Client: My target is intestinal fatty acid-binding protein: MAFDGAWKIDRNENYDKFMEKMGINVVKRKLAAHDNLKLIITQEGNKFTVKESSTFRNIEIVFELGVTFNYSLADGTELTGNWNLEGNKLVGKFQRVDNGKELNTVREIIGDEMVQTYVYEGVEAKRIFKKN

The starting nanobody is: QVQLQESGGGLVQAGGSLRLSCTTSGFTPGIQVYSWFRQAPGEEREFVGAIFPALGITDYADSVKGRFTISRDNAKNTFYLQMNSLKTEDTAVYYCAKFRLYGSGGGFTEREYWGQGTQVTVSS

This is the structural model for those sequences.
Amino acid sequence: MAFDGAWKIDRNENYDKFMEKMGINVVKRKLAAHDNLKLIITQEGNKFTVKESSTFRNIEIVFELGVTFNYSLADGTELTGNWNLEGNKLVGKFQRVDNGKELNTVREIIGDEMVQTYVYEGVEAKRIFKKN
Amino acid sequence: QVQLQESGGGLVQAGGSLRLSCTTSGFTPGIQVYSWFRQAPGEEREFVGAIFPALGITDYADSVKGRFTISRDNAKNTFYLQMNSLKTEDTAVYYCAKFRLYGSGGGFTEREYWGQGTQVTVSS
Repeated sequence: MAFDGAWKIDRNENYDKFMEKMGINVVKRKLAAHDNLKLIITQEGNKFTVKESSTFRNIEIVFELGVTFNYSLADGTELTGNWNLEGNKLVGKFQRVDNGKELNTVREIIGDEMVQTYVYEGVEAKRIFKKN
Repeated sequence: QVQLQESGGGLVQAGGSLRLSCTTSGFTPGIQVYSWFRQAPGEEREFVGAIFPALGITDYADSVKGRFTISRDNAKNTFYLQMNSLKTEDTAVYYCAKFRLYGSGGGFTEREYWGQGTQVTVSS
């Protein structure tokens, strides 16, 4: 499956401004900027298992395409939403529980990299992963 | 109960130096971040800098880079803010803070601990 494998964060683009728009305090933004995030993704049909590993936490997320679930961001922000495949893109449409505002995200494979784009309140950021 | 106490504030002439100390109570588990913030009258509290021991890094606000240095002495449960080349714009109440982060269910839990503040006044 296209997203299967072990992925390691390589670089971020505009991530500090995205986090600032999300209301994340400066200490958490500084921590997140230096995060050594790794993802292990396994897809079995419509079911994804994503193991997140970083200096700060280790969690496992299990979701099915099109099935709404709850997810806590590392800073404690609670989200509700779902993932779907749209062509070769894994499209996430989420809302913050605390204010109802949309957080939209897309994962796609570009060359040997997985690029995750985030959009919140008009601010776009990217986190780029390489195969580990 | 975690308590933080600042010391070393006072009056200093522009161009001078001052060293602030923050004594913390005891050890707490989890990821620790030791930081300094400041607040001028009528302004919001602003980040000055932090030391991230688990990552082995320090980071600073642009306004103080090259002039301020944060350090830590684990044996004394104390961390410091060395302030050099002080400007009148550095006049503020300075707060030490400790942030503790640990995993909980699927997200971070953060505890924030703040000192009471110490006044730094930089005269021209």

How does it sit?

Consultant: Every structure and binding outcome here is computed rather than measured. Numbering is sequential along each chain, not an antibody scheme.

The nanobody covers a helical stretch and nearby loops. Its V33, F37, F47 and F99 gather around target V27, while its F52 and L101 meet target L31. Binder I57 touches target H34, and binder I31, L55 and F108 reach the loops carrying target T55, F56, A74 and D75. Salt bridges join binder D59 to target K30 and binder E110 to target K28.

Client: What comes of the first trial, F to Y at position 52 with G to I at position 106?

Consultant: Predicted binding is about the same, so the start remains the parent, the design being mutated. Y52 keeps target K30 and L31 and adds V27, while position 106 loses its backbone hydrogen bond to target R57.

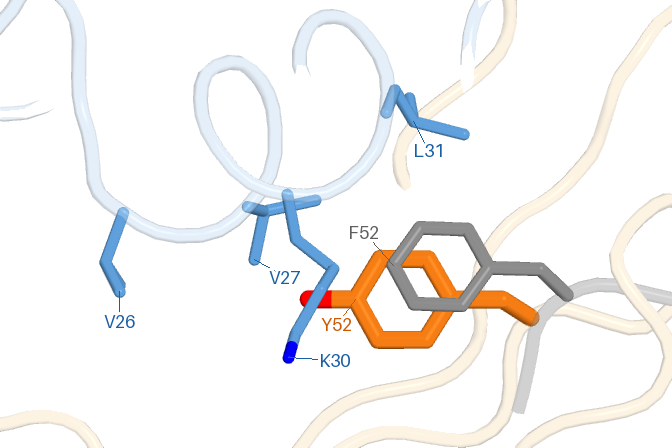
F to Y at position 52 near target V27, K30 and L31, with the old side chain gray, the new orange and target residues blue. Dashes in these pictures mark polar contacts in a single prediction; the discussion ignores those that don't recur across predictions.

Client: And I to V at position 57?

Consultant: It ranks better and becomes the parent. The smaller valine still touches target H34, and binder L55 now does too. Trimming the side chain may let this loop settle around the histidine.

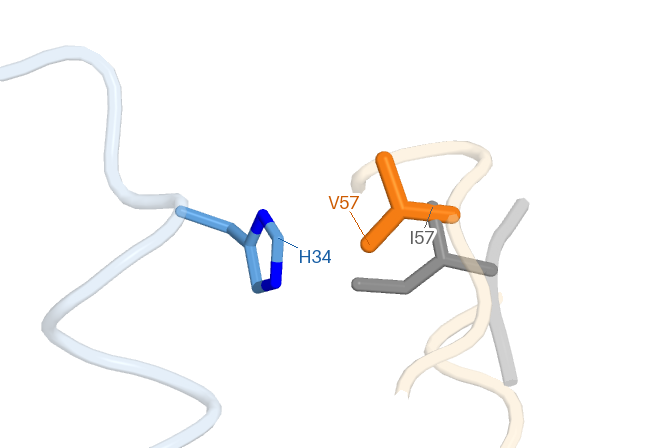
I to V at position 57 beside target H34.

Client: What about V to I at position 33 with F to H at position 52?

Consultant: The pair is predicted to bind far worse and is dropped. The parent's residues cover target V27, K30 and L31, but the variant cannot be placed reliably. Crowding or added polarity could be responsible; neither mutation is isolated.

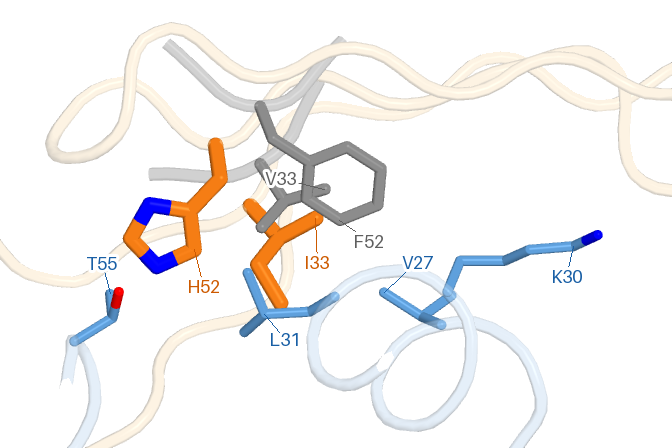
V to I at position 33 and F to H at position 52, with target V27, K30 and L31.

Client: How does G to E at position 106 fare?

Consultant: It ranks about level, and the parent stays. The backbone hydrogen bond to target R57 goes and glutamate finds no lasting partner, suggesting that bond is dispensable.

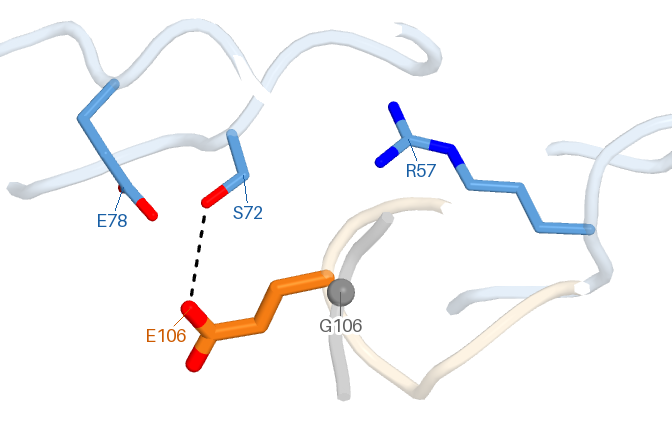
G to E at position 106, with target R57, S72 and E78.

Client: Take L to W at position 55 with G to R at position 107.

Consultant: This is a poorer predicted binder and is not kept. W55 retains target L31, H34 and T55, adds F56 and hydrogen-bonds to the H34 backbone. R107 forms a salt bridge with target E78, where glycine only grazed the surface. Binder D59 loses its hydrogen bond to target H34, however, which may outweigh those additions.

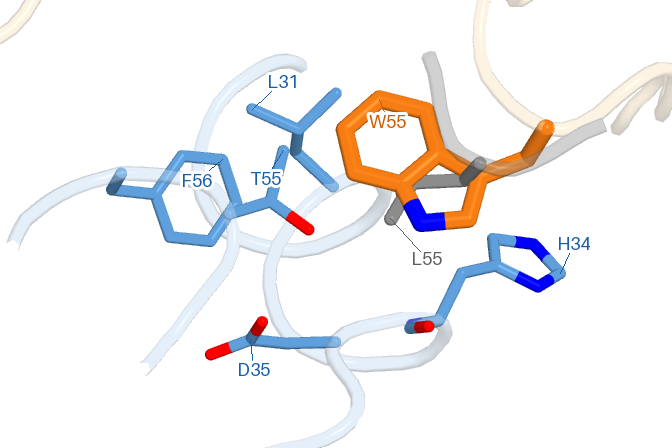
L to W at position 55 among target L31, H34, T55 and F56.

Client: What of L to F at position 101 with G to Y at position 103?

Consultant: The variant is predicted to bind more tightly, and both mutations carry forward. Leucine only brushed target L31, whereas F101 lies against V27, K28 and L31. Y103, replacing an unengaged glycine, meets target F56 and R57 and hydrogen-bonds to the A74 backbone. Binder F108 shifts from target F56 and A74 to G76, and binder G106 loses its bond to R57. The rings plausibly fill spare space, though their contributions cannot be separated.

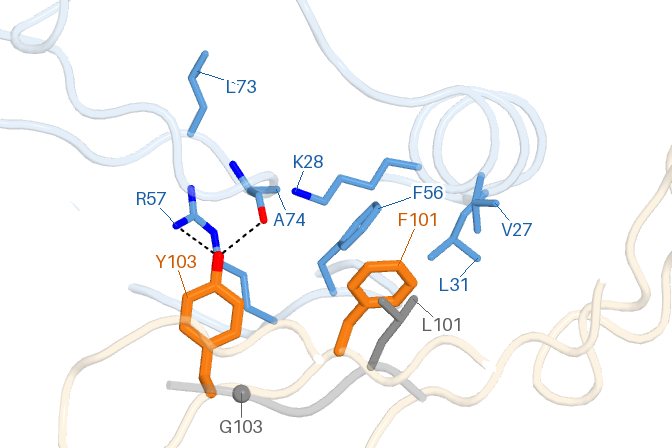
L to F at position 101 and G to Y at position 103, with target V27, K28, L31, F56, R57 and A74.

Client: And I to V at position 31 with Y to L at position 102?

Consultant: Together they are computed to be favorable, giving the new parent. V31 keeps target T55 but gives up F56, binder F108 leaves target K28, and neither residue at 102 holds a steady contact. The contacts do not explain the gain.

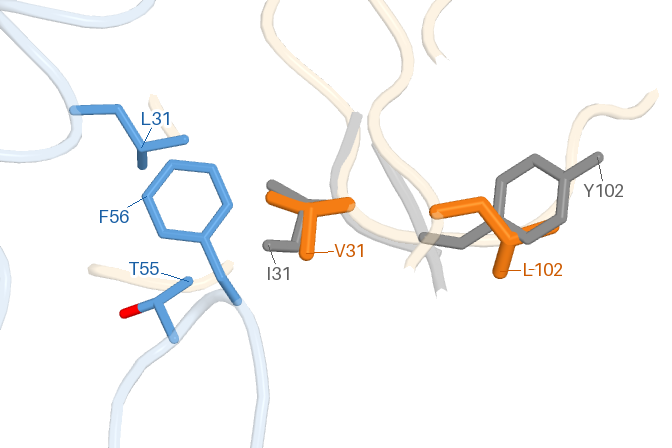
I to V at position 31 and Y to L at position 102, with target L31, T55 and F56.

Client: What does L to K at position 102 do?

Consultant: Predicted binding is essentially unchanged, so leucine stays. Binder F108 regains target K28, but lysine, like leucine, does not engage the target, which probably explains why its charge is tolerated.

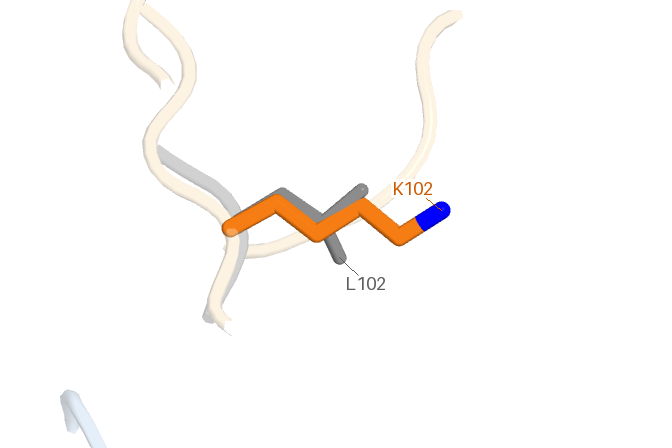
L to K at position 102, with no target residue near enough to draw.

Client: How about V to Y at position 31 with D to Q at position 59?

Consultant: That trial ranks far worse, and the parent stands. Y31 trades target T55 for L31 and F56. Q59 still touches target K30 and hydrogen-bonds to H34, but a neutral amide cannot keep the K30 salt bridge. Lost charge, added bulk or both may be the cause.

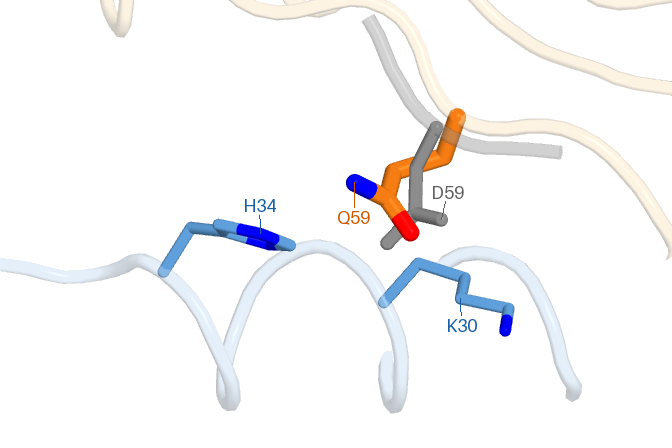
D to Q at position 59 beside target K30 and H34.

Client: And F to I at position 52?

Consultant: It is computed to be roughly neutral and is not adopted. I52 keeps target L31 but loses K30, while binder V31 replaces binder L55 against L31. An aromatic ring seems unnecessary here.

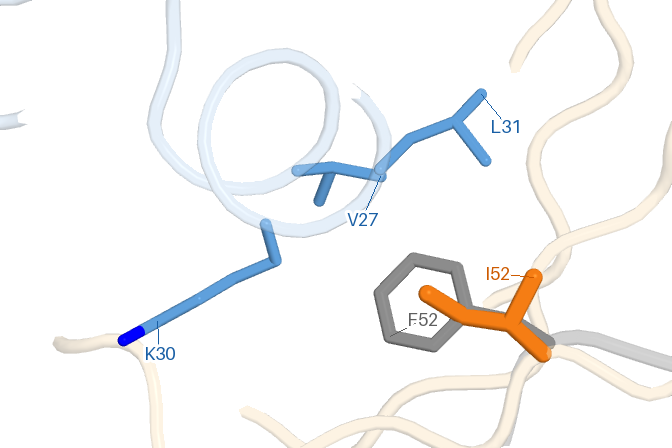
F to I at position 52, with target V27, K30 and L31.

Client: What happens with D to F at position 59?

Consultant: It is predicted to bind much more weakly, so aspartate stays. The ring touches target K30 and H34 but makes neither the salt bridge nor the hydrogen bond. Binder F47 also loses K30, and binder V57 loses H34. This lone mutation suggests that nonpolar contact cannot replace the polar pairing.

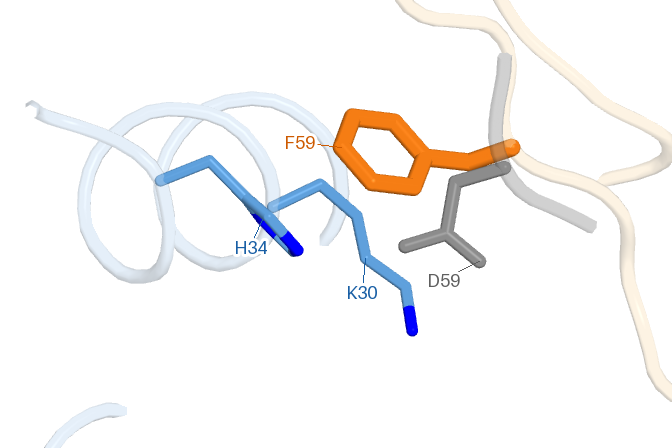
D to F at position 59 next to target K30 and H34.

Client: And F to S at position 101?

Consultant: This is a far poorer predicted binder and is discarded. The parent's F101 spans target V27, K28, L31 and F56; with serine, no dependable arrangement of the complex emerges. A small polar group presumably leaves that largely hydrophobic patch unfilled.

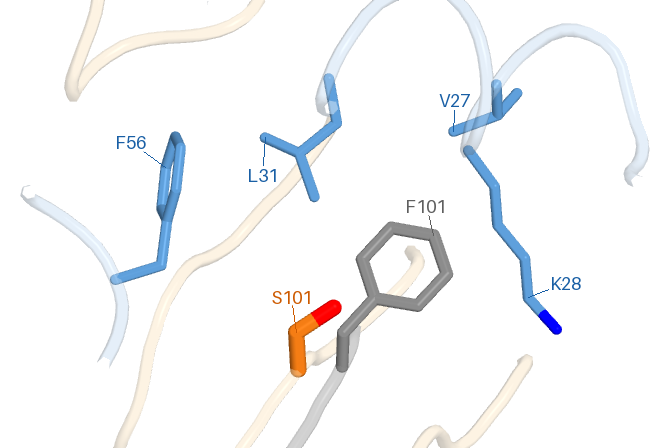
F to S at position 101, with target V27, K28, L31 and F56.

Client: What about V to A at position 57 with D to S at position 59?

Consultant: The pair is computed to be unfavorable, and neither is kept. A57 still reaches target H34. S59 touches target K30 without the salt bridge and loses H34 altogether. That fits a need for aspartate, though alanine may contribute.

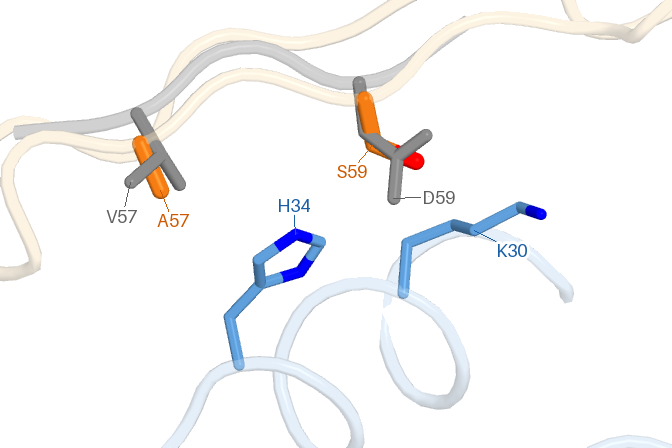
V to A at position 57 and D to S at position 59, with target K30 and H34.

Client: Consider Y to I at position 103 with F to T at position 108.

Consultant: The variant ranks worse, leaving the parent in place. I103 keeps target R57 and adds F56, but T108 gives up target D75 and G76 and only skims F56 and A74. Binder E110 gains contacts with target N25 and K28. Reduced cover of the D75 loop is a possible cause, but neither mutation is isolated.

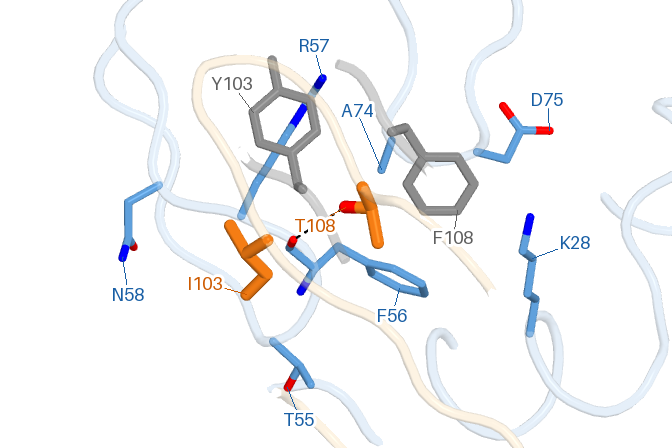
Y to I at position 103 and F to T at position 108, with target F56, R57, A74 and D75.

Client: And L to W at position 55 with V to N at position 57?

Consultant: This design is predicted to bind far worse and is set aside. W55 keeps leucine's partners, adds target D35 and hydrogen-bonds to T55 and the H34 backbone. N57 also hydrogen-bonds to target H34. These added contacts do not explain the drop, although burying a polar amide can cost more than its bonds repay.

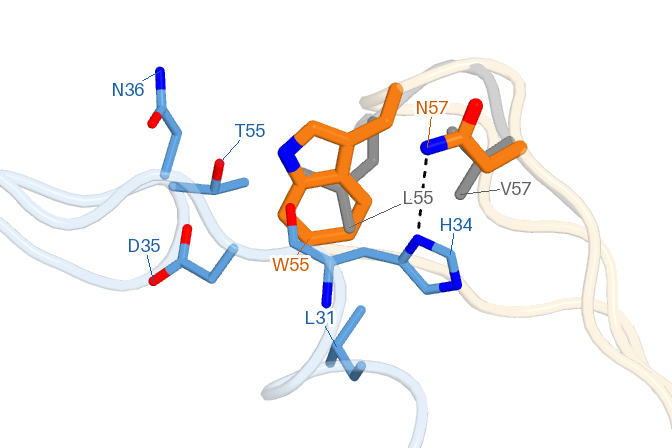
L to W at position 55 and V to N at position 57, with target L31, H34, D35 and T55.

Client: Which design is best overall?

Consultant: The one from the seventh trial, carrying V31, V57, F101, L102 and Y103. It ranks far better than the start, with moderate confidence in its predicted interface. Its sequence is: QVQLQESGGGLVQAGGSLRLSCTTSGFTPGVQVYSWFRQAPGEEREFVGAIFPALGVTDYADSVKGRFTISRDNAKNTFYLQMNSLKTEDTAVYYCAKFRFLYSGGGFTEREYWGQGTQVTVSS

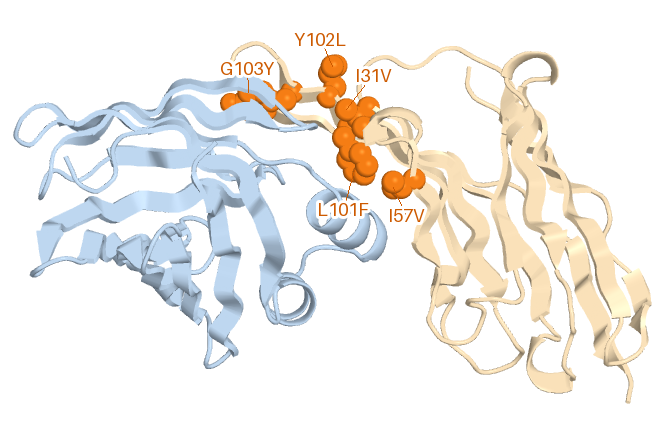
The whole final complex, target pale blue and binder pale orange, with side chains that differ from the start as orange spheres.

Client: What does this target want from a binder?

Consultant: The predictions favor hydrophobic cover over target V26, V27 and L31, with acidic partners for the neighboring lysines. The clearest cases are a large hydrophobic side chain at binder position 101 and aspartate at 59, pairing with target K30 and H34. Binder F37, F47, F99 and E110 also carry the interface, but are never varied.

They also favor compact valine at binder position 57 and, from paired mutations only, valine at 31 and aromatics at 103 and 108. Position 52 accepts F or I, and apparently Y, while 102 and 106 seem permissive.

They disfavor removing the charge at 59 or placing serine at 101. Tryptophan at 55 is suspect, since both designs containing it rank worse despite its extra contacts, and I33 combined with H52 is best avoided.